User: The target is a homing endonuclease LAGLIDADG domain-containing protein from Candidatus Pacearchaeota.

Target sequence: MKLKPSAKMKRRYLLIRGGKKDIENAILDYIGILGWANSSPYFVGQKGKEWILAVNRKELDRVKASFAVYPEKIEVIKVSGTLRGIK

Starting antibody Fv, numbered sequentially along the heavy chain (HC) and light chain (LC): VH: QVQLVQSGAEVKKPGASVKVSCKASGYTYGVNLINWVRQATGQGLEWMGWMNMKYGRAGYAQKFQGRVTMTRNTSISTAYMELSSLRSEDTAVYYCARLQPSFDSGYGDYLGVWGQGTTVTVSS VL: QSVLTQPPSVSAAPGQKVTISCSGSSSNIGKFSVYWYQQLPGTAPKLLIYSNNQRPSGIPDRFSGSKSGTSATLGITGLQTGDEADYYCGTGDADVTLAHVFGGGTKLTVL

Here is the predicted structure of the unmutated complex.
């Protein structure tokens, strides 16, 4: 099921190499259900082997921290304030 | 209620290694990252890296990359920091500290609980 | 060379007020919340302020914090001789995930 982000939220887009399930689990494990709601992660699509994830700008660094501590490799390739900046 | 109790003082020769322990006691809740910070006599605080108690994954400050290893033993709630190829400049008090998350706007996680410190002296 | 710049020392008489500045950049203070530590002689650092201006339980309201742009300030009113300590600001770093950067510390002398 795909949830749309809040219209009031300023976003950052991440290009991420890693499993979609690993990305979701890393965020949930690190910051829990409330942190998930606050970060409002939303998979916009794929670019080759990488996922494009949109998150609340204010929670970007906490989301990156969740990937850094997770046991499976999740690599942030690029971050942009626009989808065009991702590609 | 979390306390961090560190191992005792060490005296080492240049070229040796030191391994400092940090035992967590009391209730732990939320994110469980142990950070290591050192302080040479009369100097400021210098961040060395973090280690996640749950997964054992660590990240190191660039200055210490290749010389530091941070590990844990979850069965005794103990974190370790090992620094190799010691030099006289490594003489310092070494602290462990637990990261406390902040959910305020803006990323603001901080080191809320500190161990008592472990003095490491490196001398010929 | 600390990443954050603090004055090396400040002094004031008992009962007076002092402020301690902490200057950083858009990649640290400009992006992350600031925290302050008090280090009494011979002891570990103790959290004094977090989230720019919040006091943990047990810290009296004569300690205050603020942040503006890429700078932060610790304020201490009603100075007591027991406040004589080193004070450190700290924050995150946009370039290194989960890193902590500190000021060089400020020695407060009372009297």
């Amino acid at each position: 099921m795909k949830l749309k982000p809040s219209a009031k939220m300023k976003r950052r887009y991440l290009l991420i190499r890693g499993g979609k399930k690993d990305i979701e689990n890393a965020i949930l494990d690190y910051i829990g259900i409330l942190g998930w709601a606050n970060s409002s992660p939303y998979f916009v699509g794929q670019k080759g082997k990488e996922w494009i994830l949109a998150v609340n700008r204010k929670e970007l660094d906490r989301v990156k921290a969740s990937f850094a501590v997770y046991p499976e490799k999740i690599e942030v390739i690029k971050v942009s304030g626009t989808l065009r900046g991702i590609k | 209620q979390v306390q961090l109790v560190q191992s005792g003082a060490e005296v080492k020769k240049p070229g040796a290694s030191v391994k400092v322990s940090c035992k967590a006691s009391g209730y732990t809740y939320g994110v469980n990252l142990i950070n290591w910070v050192r302080q040479a006599t009369g100097q400021g605080l210098e961040w060395m890296g973090w280690m996640n108690m749950k997964y054992g994954r660590a990240g190191y400050a660039q200055k210490f990359q290749g010389r530091v290893t941070m590990t844990r033993n979850t069965s005794i709630s103990t974190a370790y920091m090992e620094l190799s190829s010691l030099r006289s400049e490594d003489t310092a008090v070494y602290y462990c500290a637990r990261l406390q998350p902040s959910f305020d706007s803006g990323y603001g996680d901080y080191l809320g609980v500190w161990g008592q410190g472990t003095t490491v002296t490196v001398s010929s | 060379q600390s990443v954050l710049t603090q004055p090396p020392s400040v002094s004031a008489a008992p009962g007076q007020k002092v402020t301690i500045s902490c200057s950083g950049s858009s990649s640290n203070i400009g992006k992350f919340s600031v925290y302050w530590y008090q280090q009494l002689p011979g002891t570990a650092p103790k959290l004094l302020i977090y989230s720019n201006n919040q006091r943990p339980s047990g810290i009296p309201d004569r300690f205050s914090g603020s942040k503006s742009g890429t700078s932060a300030t610790l304020g201490i009113t009603g100075l007591q001789t027991g406040d004589e300590a080193d004070y450190y600001c700290g924050t995150g770093d946009a370039d290194v995930t989960l890193a902590h950067v500190f000021g060089g510390g400020t020695k407060l002398t009372v009297l």

All structures and binding outcomes here are predictions, with no experiments behind them.

What does L to Y at LC position 98 do?

Reply: It is predicted to be damaging. LC L98 rests against target A65, whereas the tyrosine mutant cannot be placed reliably on the target. The larger ring may not fit against this helix.

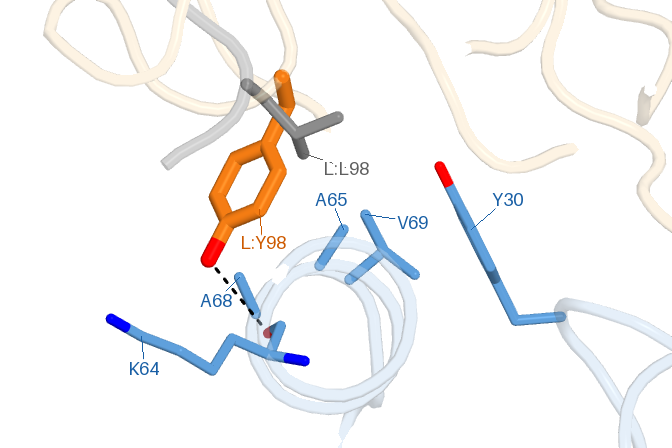
L to Y at LC position 98, with the old side chain gray, the new one orange, and target residues including K64, A65 and A68 blue. In every panel, a dashed line is a polar contact in that particular model; the discussion ignores those that don't recur across predictions.

User: And S to T at HC position 105?

Reply: The rank is essentially unchanged. HC S105 only grazes target K58, and threonine finds no lasting contact, which suggests a peripheral position. HC L33 loses its contact with target Y30 at no evident cost. The starting design remains the current lead.

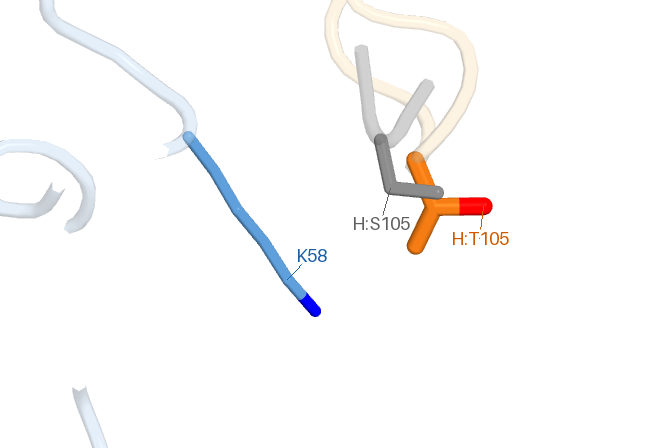
S to T at HC position 105, with target K58.

User: What about R to K at HC position 57?

Reply: This mutant ranks far higher and becomes the current lead. HC R57 lies against target V69 and hydrogen-bonds to the backbone of Y70. Lysine keeps both contacts and adds a bond to the target's A68 backbone, so its compact ammonium group may suit the carbonyls at this helix end better.

Elsewhere, HC N52 trades packing against target V69 for a hydrogen bond to its backbone. The HC G106 backbone bonds to target R62 and HC D109 to target Y30, while HC L33 leaves Y30.

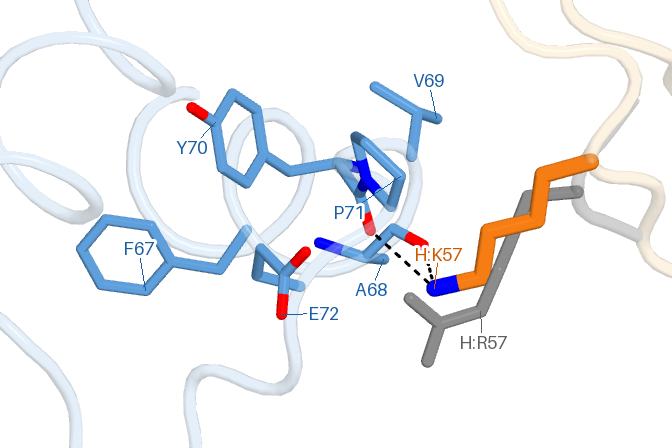
R to K at HC position 57, with target A68, V69 and Y70.

User: How does Y to F at HC position 107 fare?

Reply: It is predicted to be tolerated, with no real gain, so tyrosine stays. Both rings lie against target D61 and R62, though only tyrosine reaches A65. The hydroxyl appears dispensable.

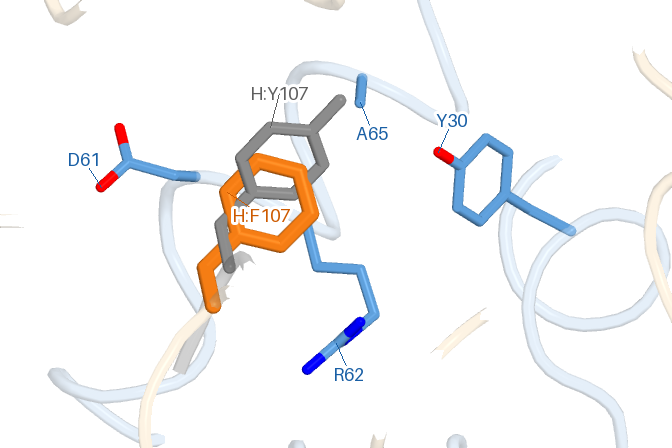
Y to F at HC position 107, with target D61, R62 and A65.

User: What happens with W to G at HC position 50?

Reply: That is expected to reduce affinity. HC W50 covers target V69, and glycine has no side chain to replace this hydrophobic contact. HC N52 reverts from bonding with V69 to packing against it, and HC K57 loses its bond to target A68, so the indole may also support its neighbors.

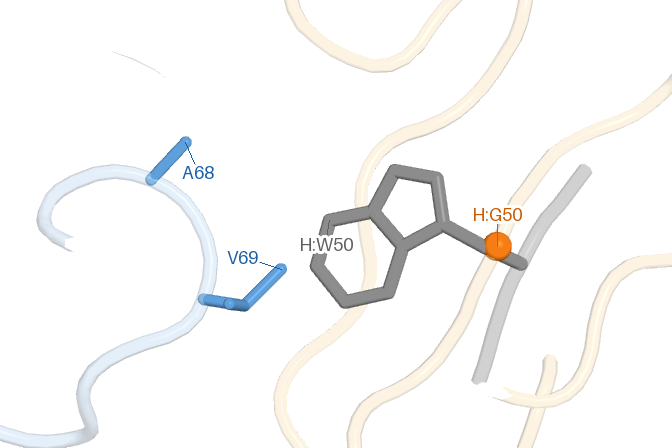
W to G at HC position 50, with target A68 and V69.

User: And K to W at HC position 57?

Reply: It is computed to be strongly unfavorable. HC K57 bonds to the target backbone at A68 and Y70, but with tryptophan no dependable binding arrangement emerges. A rigid indole probably cannot reproduce those bonds.

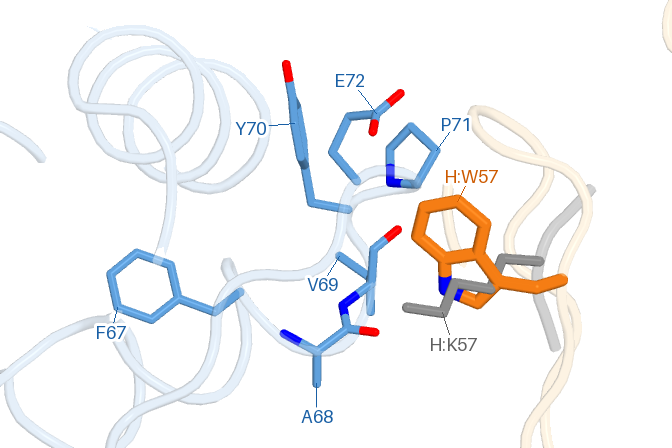
K to W at HC position 57, overlaid on the earlier design's pose, with target A68, V69 and Y70.

User: What does Y to G at HC position 55 do?

Reply: The mutant ranks lower. HC Y55 hydrogen-bonds to target D29 and lies against the loop residues Y70 and P71. Glycine retains only a faint contact with P71, giving up both the polar bond and most of the packing.

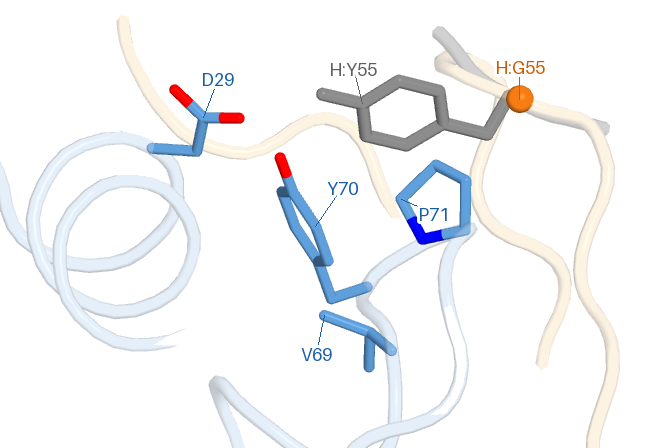
Y to G at HC position 55, with target D29, Y70 and P71.

User: And Y to R at HC position 55?

Reply: This is predicted to be very damaging. Arginine could in principle pair with target D29, yet the mutant has no reliably modelled complex. A flexible, charged chain may be a poor substitute for a ring against target Y70 and P71.

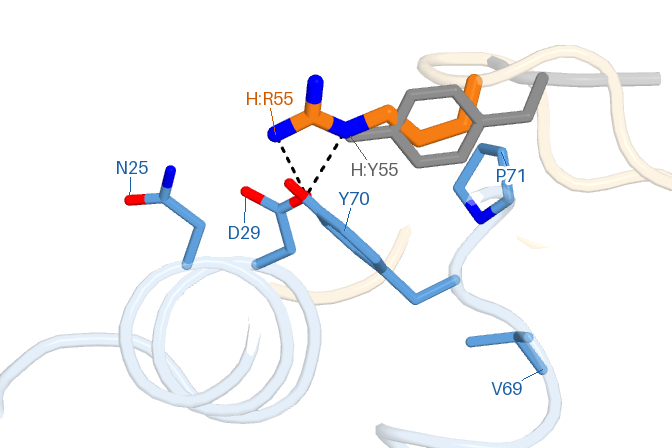
Y to R at HC position 55, with target D29, Y70 and P71.

User: What about Y to N at HC position 55?

Reply: It ranks far below the current lead. Asparagine still touches target P71 and bonds to the V69 backbone, but lacks tyrosine's contacts with D29 and Y70. HC G106 also loses its bond to target R62, and LC L98 its contact with target Y30. These wider losses may be why the drop exceeds glycine's.

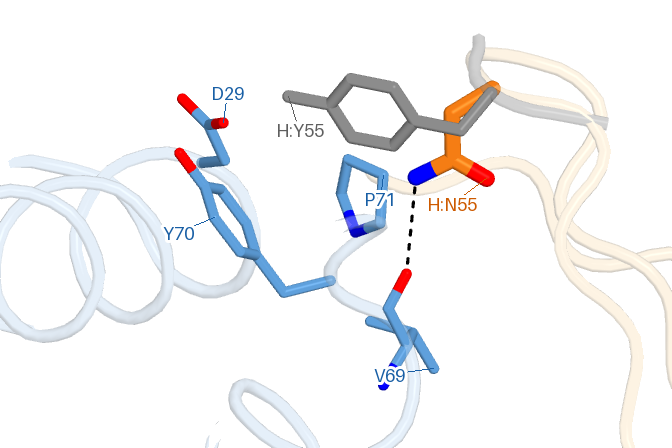
Y to N at HC position 55, with target D29, V69 and P71.

User: How does D to N at HC position 109 compare?

Reply: Affinity is expected to fall. The neutral amide keeps the hydrogen bond to target Y30 but cannot form aspartate's salt bridge with target R62. The missing charge is the likely cause, though LC L98 also loses contact with Y30.

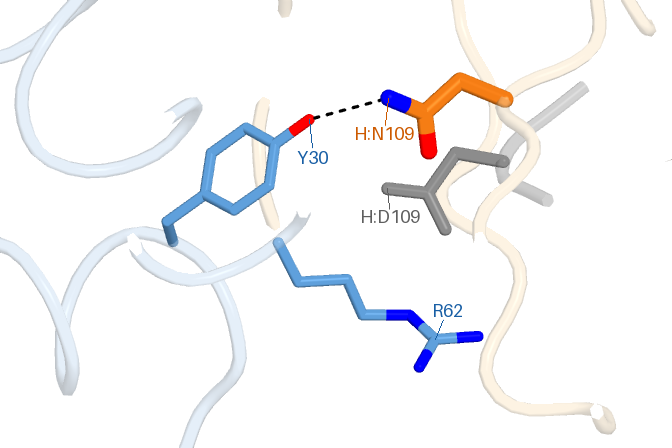
D to N at HC position 109, with target Y30 and R62.

User: And V to G at HC position 31?

Reply: The edit is computed to be unfavorable. HC V31 sits against target Y30, which glycine hardly reaches. HC L33 gains contact with that tyrosine, apparently too little to replace valine's nonpolar surface.

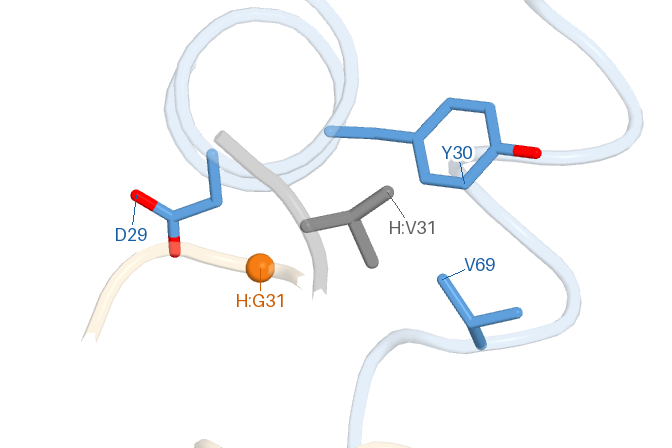
V to G at HC position 31, with target D29, Y30 and V69.

User: What does D to E at HC position 109 do?

Reply: It ranks about level, so aspartate stays. Glutamate preserves both the hydrogen bond to target Y30 and the salt bridge with R62. Together with the asparagine mutant, this suggests that charge matters more than length here.

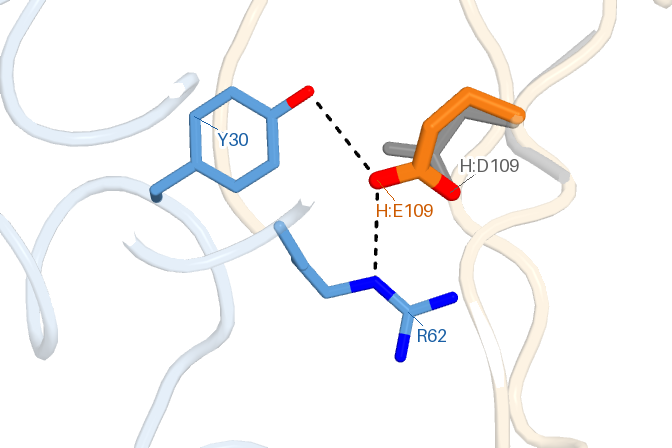
D to E at HC position 109, with target Y30 and R62.

User: What about T to I at LC position 97?

Reply: This is expected to enhance affinity, and the edit joins HC K57 in the current lead. Threonine contacts only target A65, while isoleucine spans K64, A65 and A68. A larger hydrophobic side chain plausibly suits a helix face made of two alanines and a lysine's aliphatic stem.

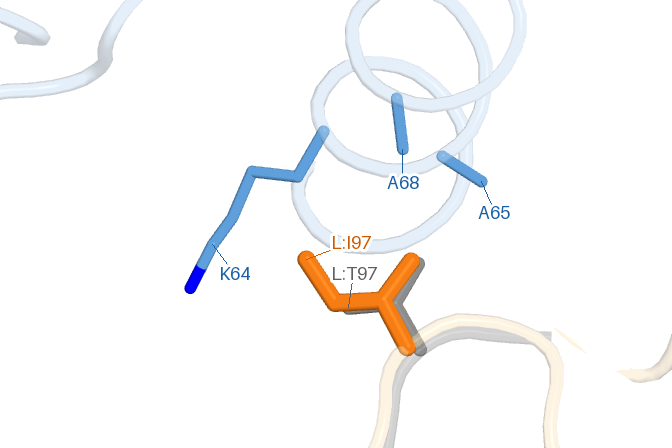
T to I at LC position 97, with target K64, A65 and A68.

User: And P to L at HC position 101?

Reply: It is predicted to be advantageous and is carried into the current lead. Proline makes no consistent target contact, whereas leucine nestles against target Y30 and I31. HC Y107 shifts from target D61 to K58, HC F103 leaves target I31, and HC D109 loses its bond to target Y30. The new hydrophobic packing seems to outweigh those losses.

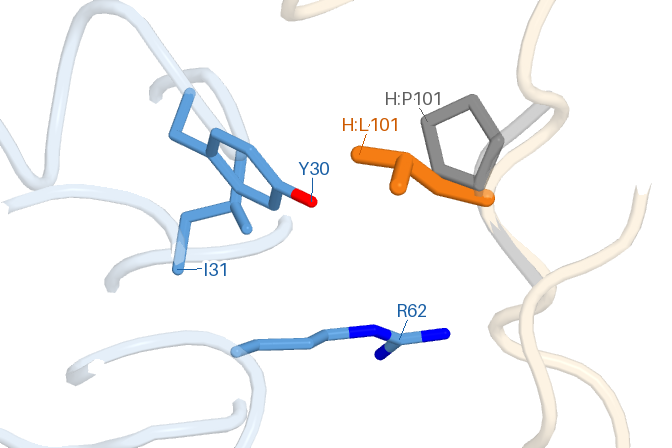
P to L at HC position 101, with target Y30, I31 and R62.

User: How does N to R at HC position 52 fare?

Reply: The edit is predicted to be tolerated but neutral, so asparagine stays. HC N52 bonds to the backbone of target V69. Arginine instead leans on V69 and engages target D29 through a salt bridge and a bond to its backbone, while HC F103 regains target I31. The contacts do not explain why this brings no gain.

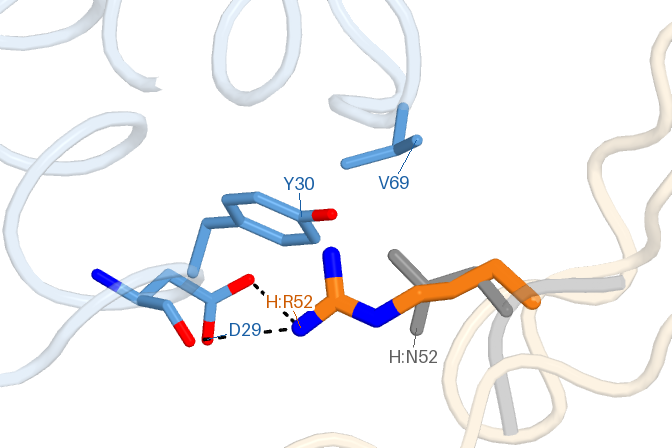
N to R at HC position 52, with target D29, Y30 and V69.

User: What happens with K to E at HC position 57?

Reply: A large loss of affinity is expected, and the mutant has no trustworthy placement on the target. Lysine donates hydrogen bonds to the backbone of target A68 and Y70. A carboxylate cannot, and probably repels those carbonyl oxygens.

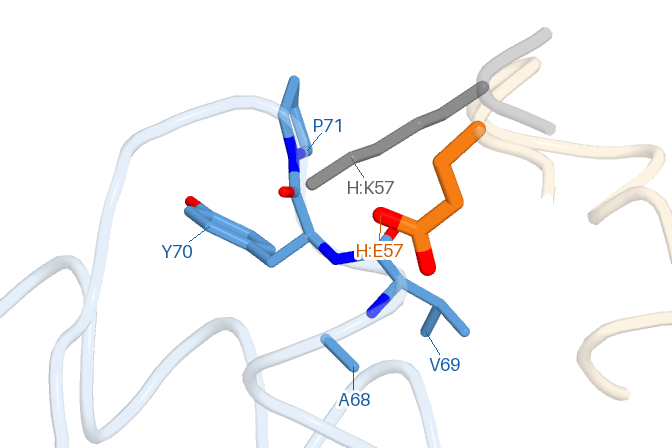
K to E at HC position 57, overlaid on the earlier design's pose, with target A68, V69 and Y70.

User: And L to W at HC position 99?

Reply: This mutant ranks much lower. Leucine only brushes target Y30, and tryptophan makes fuller contact, but the salt bridge between HC D109 and target R62 disappears. The bulky ring may disrupt a pairing worth more than the added packing.

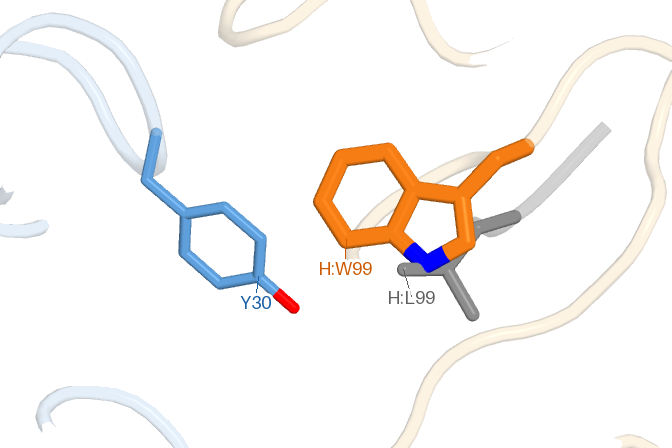
L to W at HC position 99, with target Y30.

User: What does W to S at HC position 50 do?

Reply: It is computed to be highly unfavorable, with no well-defined complex. Like glycine, serine is presumably too small to cover target V69 as tryptophan does, although the contacts do not show why it fares worse than glycine.

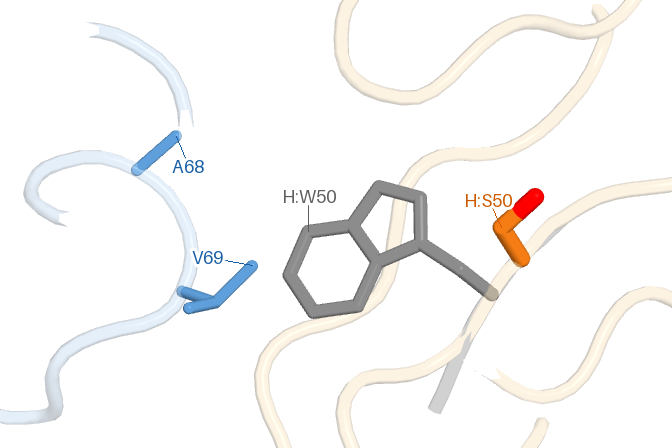
W to S at HC position 50, overlaid on the earlier design's pose, with target A68 and V69.

User: Which design ranks highest overall, and what does this target want from a binder?

Reply: The top design combines R to K at HC position 57, T to I at LC position 97 and P to L at HC position 101. It ranks far above the start, with moderate confidence in its predicted interface.

Its sequence: VH: QVQLVQSGAEVKKPGASVKVSCKASGYTYGVNLINWVRQATGQGLEWMGWMNMKYGKAGYAQKFQGRVTMTRNTSISTAYMELSSLRSEDTAVYYCARLQLSFDSGYGDYLGVWGQGTTVTVSS VL: QSVLTQPPSVSAAPGQKVTISCSGSSSNIGKFSVYWYQQLPGTAPKLLIYSNNQRPSGIPDRFSGSKSGTSATLGITGLQTGDEADYYCGTGDADVILAHVFGGGTKLTVL

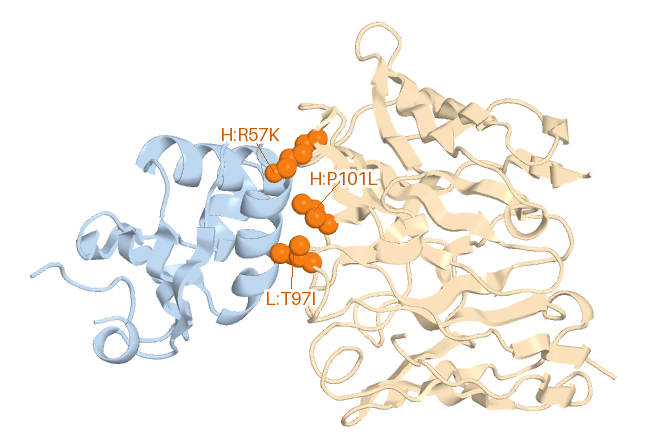
The whole final complex, with the target pale blue, the binder pale orange and the side chains that differ from the start as orange spheres.

The predictions favor hydrophobic cover over the target's helices: HC V31 on Y30, HC L101 on Y30 and I31, the large ring of HC W50 on V69, and aliphatic LC I97 and L98 around A65.

They also favor specific polar partners. HC position 57 prefers lysine for the backbone of target A68 and Y70, HC position 55 prefers tyrosine to span target D29, Y70 and P71, and HC position 109 takes either acidic residue opposite target R62. HC K54 and LC K31 form modelled salt bridges with target D29 and D61, respectively, though no mutant tests them. HC positions 52, 105 and 107 allow some latitude.

The predictions argue against shrinking HC V31 or W50, replacing the ring of HC Y55, neutralizing HC D109, putting an acid at HC position 57, or placing bulky aromatics at HC positions 57 and 99 or LC position 98.